Student: What is the starting design, and how does it sit on its target?

Tutor: It is a 65-residue minibinder against an MpsC family protein of the Na-translocating system, from Patulibacter sp. DM4. All the structures and outcomes here are computed, with nothing measured in a lab.

Student: The target sequence, possibly a single domain, is: MAWSPAPRTVARHAPPGLGCERCRVGARTRSGAKEIANGIAQIYKDSYGRGPEAIRVYNVRQDAVLCVLEGTHSAAERTQVEMGEARRVRETRVFVQTGRRASSCDVVAAATNRSVRGYVAGHDPVQDISTEFFLLDPDPAERS

And the binder starts as: QLSPREESIFRTTSEAILEALDAGRISAEVATRRMSLLVEAILAGLADYDERSGDFEERLRRALQ

The two are predicted to dock like this:
Amino acid sequence: MAWSPAPRTVARHAPPGLGCERCRVGARTRSGAKEIANGIAQIYKDSYGRGPEAIRVYNVRQDAVLCVLEGTHSAAERTQVEMGEARRVRETRVFVQTGRRASSCDVVAAATNRSVRGYVAGHDPVQDISTEFFLLDPDPAERS
Amino acid sequence: QLSPREESIFRTTSEAILEALDAGRISAEVATRRMSLLVEAILAGLADYDERSGDFEERLRRALQ
């Protein structure tokens, strides 16, 4: 059973590795997780000079998306945490995440073909984990 | 990367928040605020505090009723 760092097709969702998208047609409309992961990682590379060491994308009923990014800190940020300034690192990271919200939401909207109606940024400076959460507008095809 | 337990808690709780939103029991603003609390809990590591993962999930469930 493969892990699947990425999207899935037939299912919903596929654990334990969350399933895998393999639709030859319409794969992007199902999940878009690979496109989201790549796009969000690129925004981090553009914003901080380096991308995360790892990123995983979790979809919830095709109505919400959570990205979990690990290993995002620069050497300077690691030093600041070691100096007891973790709160400062967190505040700066969340500030930049929020400042890039439009770009991040565009990545998700393009990959899902759905608008984003809610955004939550998060960062744990001790563990060096960032989160990017997106609440999607209802899919017109599924609701009238 | 979320552990299997963290992933399960996230999915169960976020699905409950989405269900309340779909049913009109909460607004999108309230749903986003509750998702923010869920994300904060995940970041804090539900295992960081001795008493919390079952308690956190139960508290969120009650709030969503």

Tutor: The binder lays two helices across the target's strands. Its opening loop forms backbone hydrogen bonds with the target's Tyr58 and Glu70. On helix 1, Phe10 rests on the target's Val60, Leu66 and Phe133, while Asp22 pairs with its Arg61. Helix 2 covers the target's Val120, Thr131 and Phe133.

Student: In the first step, is predicted binding impaired by E15A with L43I?

Tutor: Yes, impaired. On helix 1, Glu15 lay against the target's Arg61, which alanine hardly reaches. On helix 2, isoleucine keeps the target's Thr131 but trades Gly122 for Asp124. Either change could be responsible, and the starting design remains the incumbent.

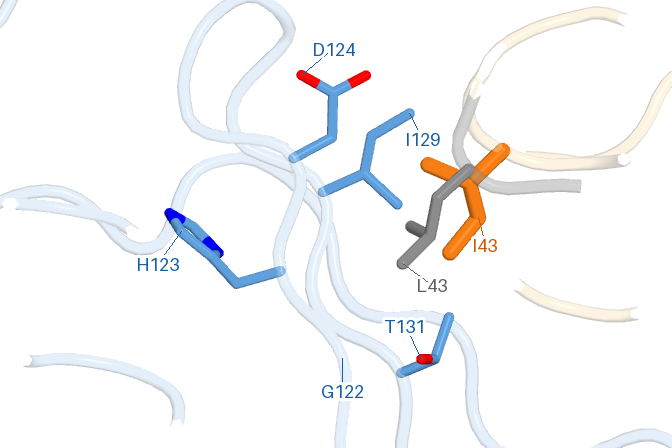
L43I near the target's Gly122, Asp124 and Thr131, with the old side chain gray, the new one orange and target residues blue. Throughout, dashed lines are the polar contacts of just the one model drawn; a bond that most other predictions lack is treated as absent in the text.

Student: Can R11T with V39W be regarded as beneficial?

Tutor: No, it is predicted to be highly detrimental, with no reliable placement of the binder. Arg11 had hydrogen-bonded to the backbone of the target's Asn59, and Val39 sat on its Thr131 and Phe133. Tryptophan may be too bulky there, though the substitutions cannot be separated.

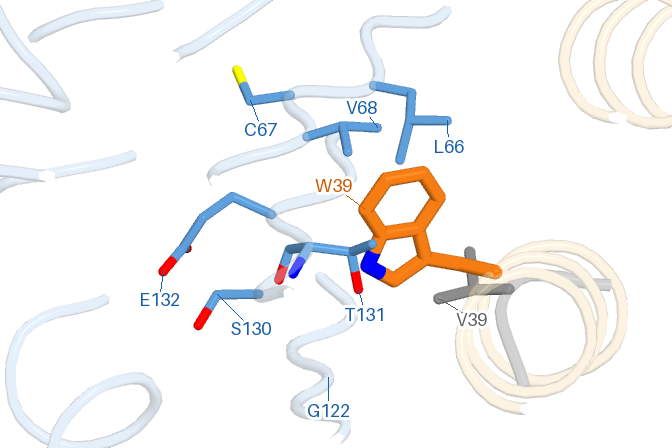
V39W, laid onto the earlier pose, near the target's Leu66, Val68 and Thr131.

Student: Is Q1S bad news for binding?

Tutor: No, good news: predicted binding rises, and this becomes the incumbent. Serine keeps the backbone hydrogen bond to the target's Glu70 but gives up glutamine's bond to Arg56. That bond seems dispensable, although the contacts do not explain the gain.

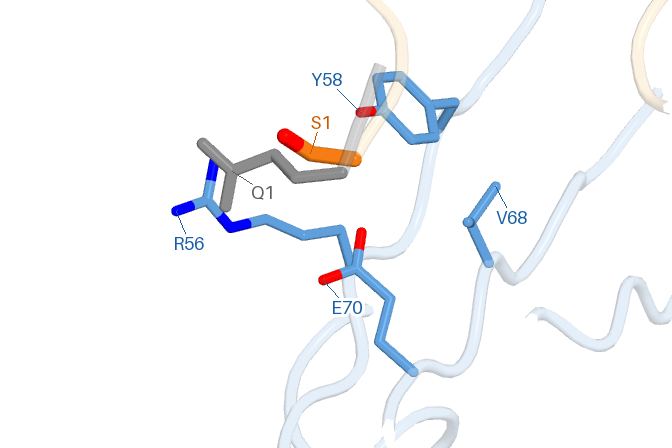
Q1S beside the target's Arg56 and Glu70.

Student: With E6A and T32L, does the binder become less sticky?

Tutor: No, it is modelled as stickier, and both carry forward. Position 6 has no lasting target contact either way. On helix 2, Thr32 only grazed the target, whereas leucine settles on its Gly118 and Val120. A longer nonpolar side chain plausibly covers that patch better, but Ala6, which favors helices, may contribute.

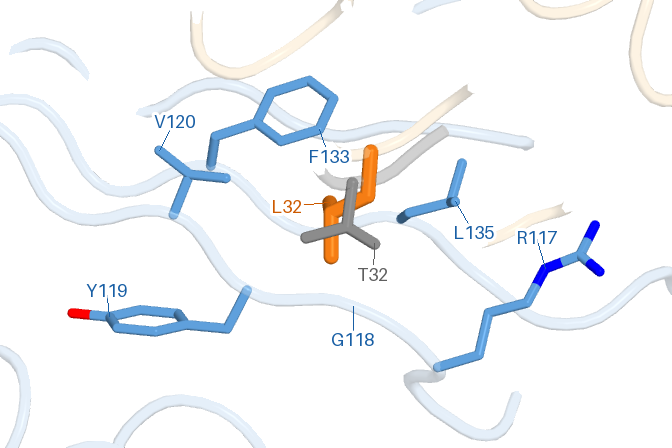
T32L against the target's Gly118, Val120 and neighboring residues.

Student: Which way does D22R shift affinity?

Tutor: Downward; it likely drops steeply. Asp22 formed a salt bridge with the target's Arg61, despite lying near the like-charged Asp63. Arginine pairs with the target's Asp63 and Glu142 instead. The new bridges apparently cannot make up for replacing Arg61's partner with another positive charge.

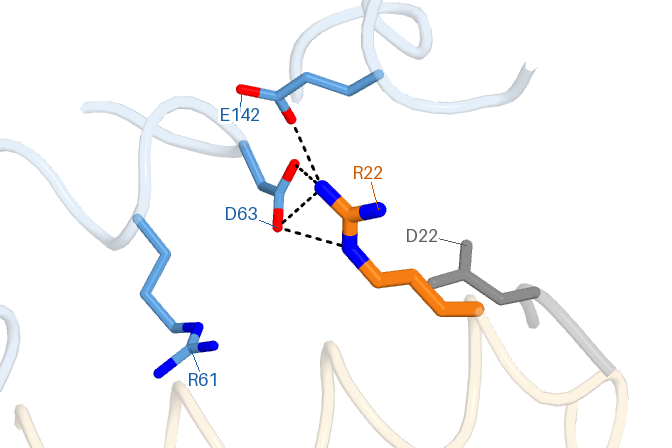
D22R among the target's Arg61, Asp63 and Glu142.

Student: Is binding impaired by R11H with L21P?

Tutor: Yes, severely in the prediction, which finds no dependable pose. Arg11's bond to the target's Asn59 is at stake, while Leu21 only brushed the target's Arg117 and Leu135. Proline lacks the backbone hydrogen a helix needs, so it may disrupt helix 1, but histidine is not cleared.

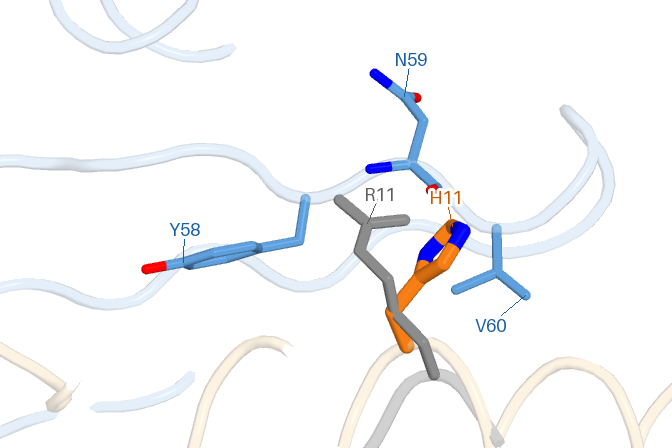
R11H, superimposed on the earlier pose, near the target's Tyr58, Asn59 and Val60.

Student: Is E15F with L21I beneficial for engaging the target?

Tutor: No, it is computed to be very detrimental. Phenylalanine keeps contact with the target's Arg61 and adds Val60, while Ile21 stays as marginal as leucine. The contacts leave the drop unexplained, though losing an acid beside Arg61 could matter.

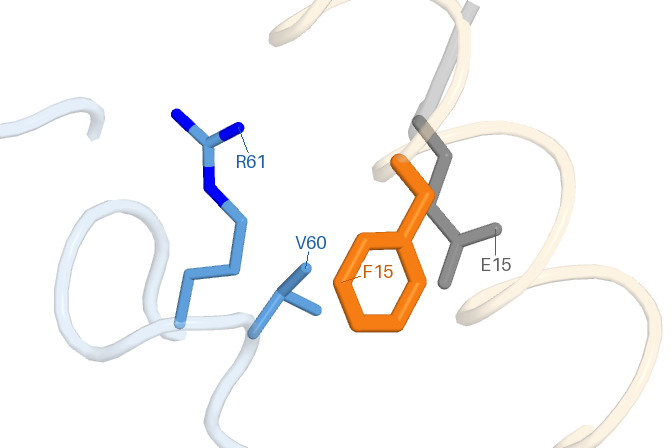
F10's helix neighbor at position 15, shown as E15F beside the target's Val60 and Arg61.

Student: Is F10L bad news?

Tutor: Yes, predicted binding suffers badly, and no convincing pose remains. Phe10 covered the target's Val60, Leu66 and Phe133. Leucine is also hydrophobic, so this lone substitution suggests the patch needs the ring's size or flat shape.

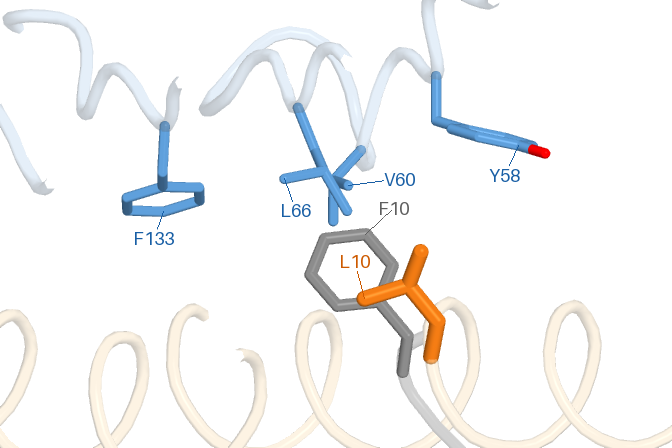
F10L with the target's Tyr58, Val60, Leu66 and Phe133.

Student: Do S1G and V39L make the binder less sticky?

Tutor: No, stickier by prediction, giving a new incumbent. Glycine loses serine's contact with the target's Arg56 but retains the backbone bond to Glu70. Leu39 keeps the target's Phe133 and exchanges Thr131 for Leu66, a more hydrophobic partner. The binder's Phe10 leaves Phe133, and its Glu19 gains a salt bridge to the target's Arg61. Leucine's reach may help, but neither substitution is isolated.

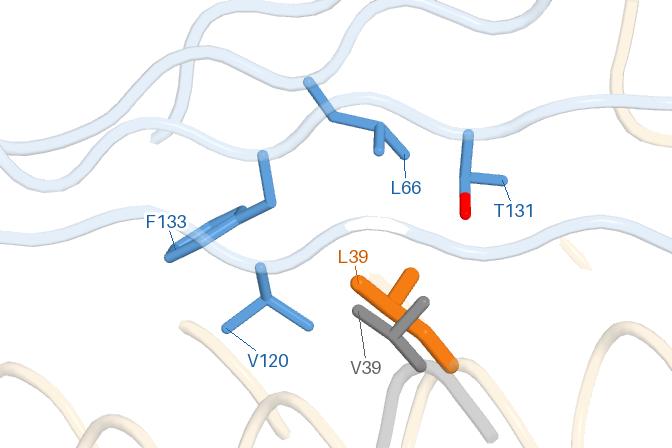
V39L among the target's Leu66, Val120, Thr131 and Phe133.

Student: In which direction do R11V and L39Q move affinity?

Tutor: Sharply downward, as modelled. By now Arg11 has no stable target contact, and neither does valine. Gln39 leaves the target's Leu66 and Phe133 and hydrogen-bonds to Thr131 and the Gly122 backbone. Glu19's salt bridge also goes. Polar bonds may be a poor exchange for hydrophobic packing here.

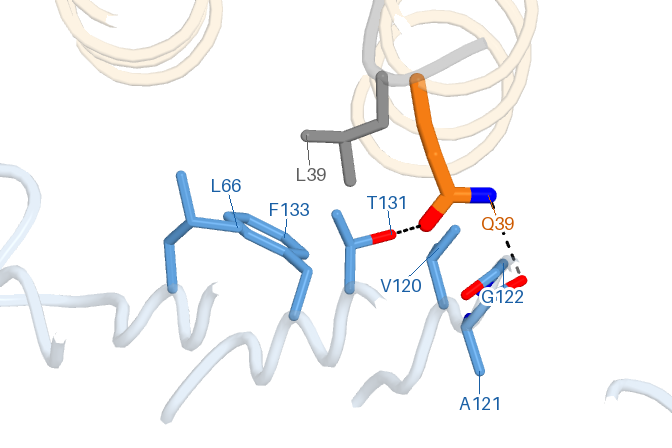
L39Q with the target's Leu66, Gly122, Thr131 and Phe133.

Student: Do E19K and L39K impair binding?

Tutor: Yes, greatly in the prediction, and the binder sits differently. Glu19's bridge to the target's Arg61 and Leu39's packing both vanish, and neither lysine finds a steady partner. One could be repelled by Arg61, while the other would be costly to bury on a nonpolar patch.

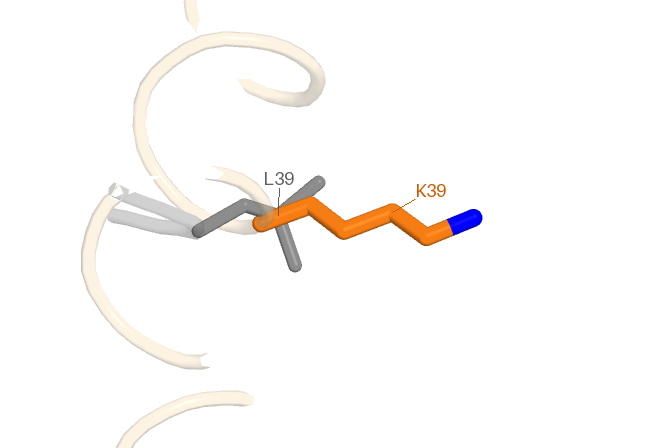
L39K, with the old binder laid onto the new pose and no target residue close enough to draw.

Student: Can L18I with L39Q be considered beneficial?

Tutor: No, it is expected to be strongly detrimental. The pose shifts, and position 18 moves from the target's Val60 and Arg61 to Asp63 and Leu135. Gln39 again swaps hydrophobic partners for hydrogen bonds. Its presence in both poorly faring pairs casts suspicion on it, without clearing Ile18.

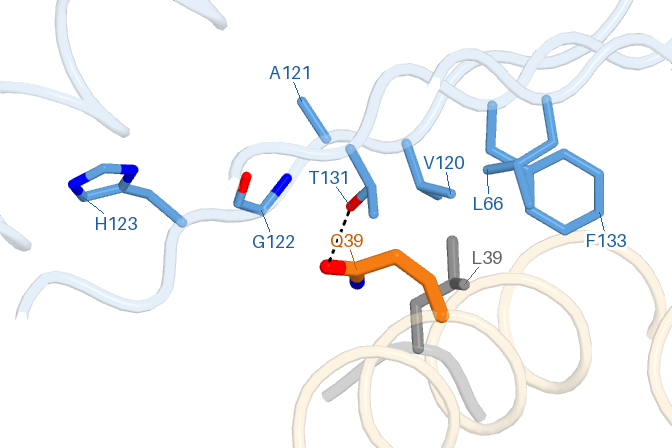
L39Q near the target's Val120, Ala121, Gly122 and Thr131.

Student: Is D22I bad news for binding?

Tutor: Yes, predicted binding suffers. Isoleucine only skims the target's Arg61 and Asp63, removing both the salt bridge and the like-charge pairing. Together with D22R, this suggests that attraction to Arg61 outweighs repulsion from Asp63.

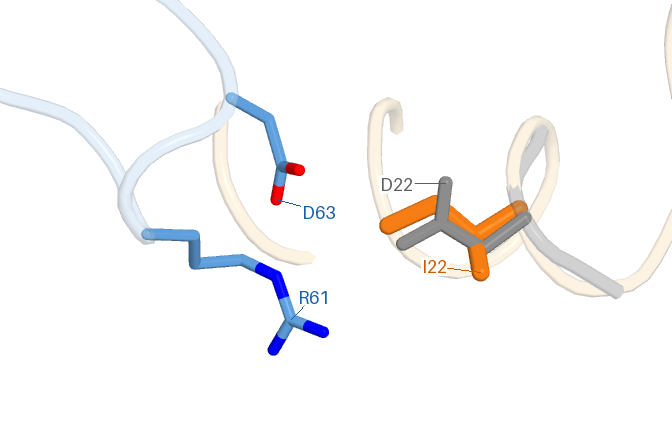
D22I beside the target's Arg61 and Asp63.

Student: Is the E7P variant less sticky?

Tutor: Yes, much less sticky in the model. Glu7 lay on the target's Tyr58, while proline touches its Trp3 instead. The binder's Gly1 and Leu2 lose their backbone bonds to the target's Glu70 and Tyr58. Proline probably distorts the start of helix 1 and dislodges the loop.

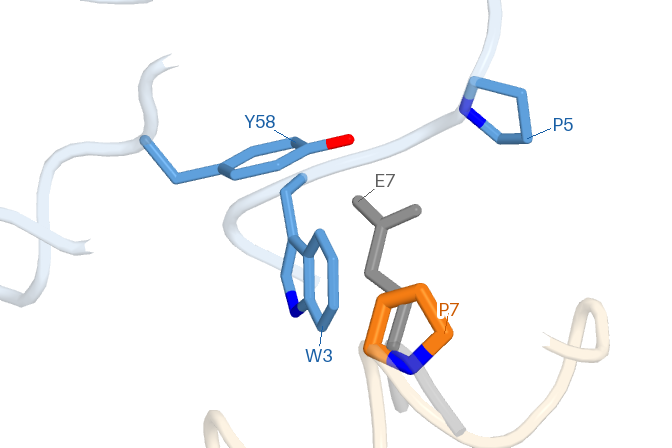
E7P near the target's Trp3, Pro5 and Tyr58.

Student: Where do S36T and L43Y send affinity?

Tutor: Likely far downward, with no trustworthy pose. Ser36 sat against the target's Val120, and Leu43 nestled among its Gly122, His123, Asp124, Ile129 and Thr131. Both replacements are larger, so crowding at either site is plausible.

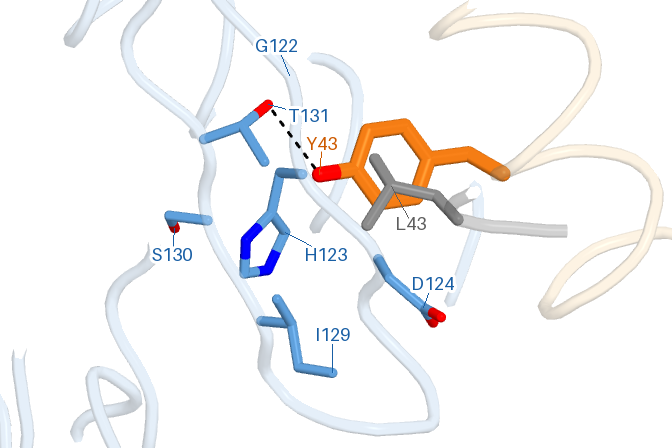
L43Y with the target's Gly122, His123, Asp124, Ile129 and Thr131.

Student: Is binding impaired by S14L with L18S?

Tutor: Yes, the predicted loss is large, and the binder cannot be placed with confidence. Ser14 just grazed the target's Val60, while Leu18 rested on Val60 and Arg61. Moving the bulk one helical turn may crowd one spot and leave a gap at the other.

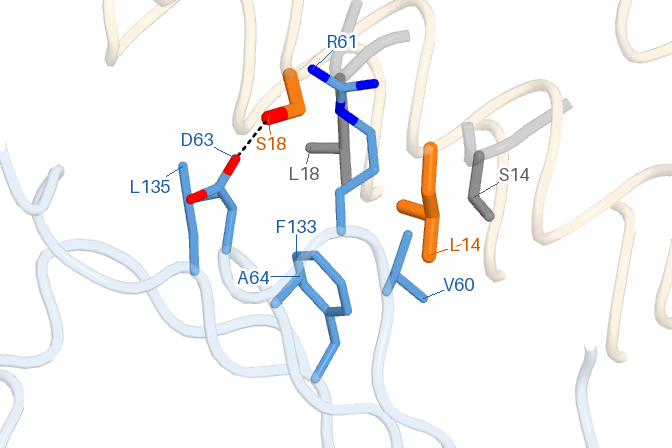
S14L and L18S near the target's Val60, Arg61 and Asp63.

Student: Are E7Q and R11Q beneficial together?

Tutor: No, they are predicted to be detrimental. Gln7 still lies on the target's Tyr58, and position 11 stays out of steady contact. The binder's Leu2 stops packing on Tyr58. Glu7 and Arg11 might steady helix 1 as a charge pair, but the contacts say little about why.

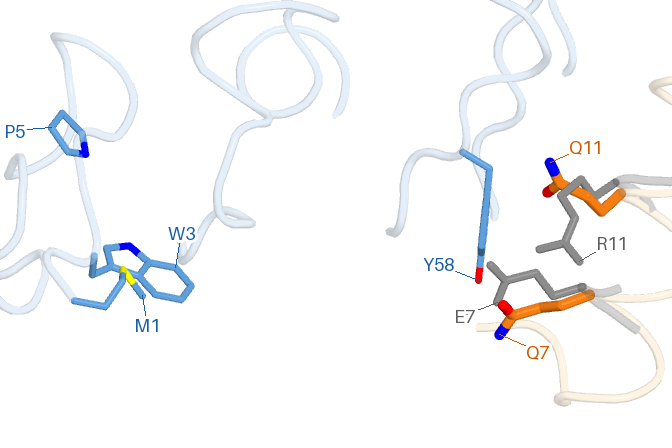
E7Q and R11Q near the target's Met1, Trp3 and Tyr58.

Student: Is R11W with L46S bad news?

Tutor: Yes, computed binding suffers. Unlike Arg11, tryptophan engages the target, packing on its Met1, Tyr58 and Leu66 and bonding to the Met1 backbone. However, Ser46 lacks Leu46's backbone bond to the target's Gln127, and the opening loop loses its bonds to Glu70 and Tyr58. The new contacts apparently fail to compensate.

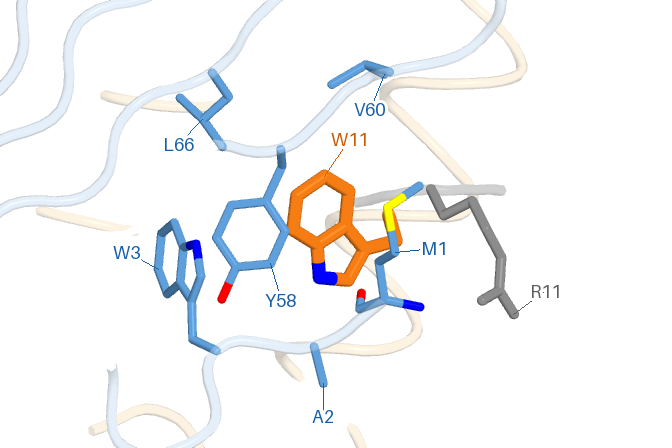
R11W among the target's Met1, Tyr58 and Leu66.

Student: Which design comes out best overall?

Tutor: The incumbent from step nine, with Gly1, Ala6, Leu32 and Leu39. It has a confidently modelled interface and is predicted to bind far better than the start.

Its sequence is: GLSPRAESIFRTTSEAILEALDAGRISAEVALRRMSLLLEAILAGLADYDERSGDFEERLRRALQ

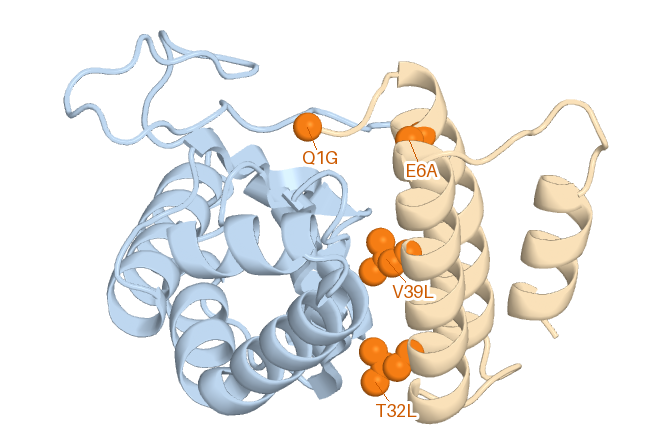
The final complex, with the target pale blue, the binder pale orange and side chains that differ from the start as orange spheres.

Student: So what does this target want from a binder?

Tutor: The predictions favor a hydrophobic center, with the binder's Phe10 on the target's Val60 and Leu66, and Leu39 on its Leu66 and Phe133. The binder's Leu18, Leu32, Met35 and Leu43 extend that packing, with a small serine at 36. They also favor acids facing the target's Arg61, most clearly Asp22, probably with Glu15 and Glu19. Position 1 can be small, with the opening loop keeping its backbone bonds to the target's Glu70 and Tyr58.

They disfavor shrinking Phe10, removing or reversing the charge at 22, and proline in helix 1. Polar or very bulky residues at 39 and tyrosine at 43 also look risky, although that evidence comes only from paired substitutions.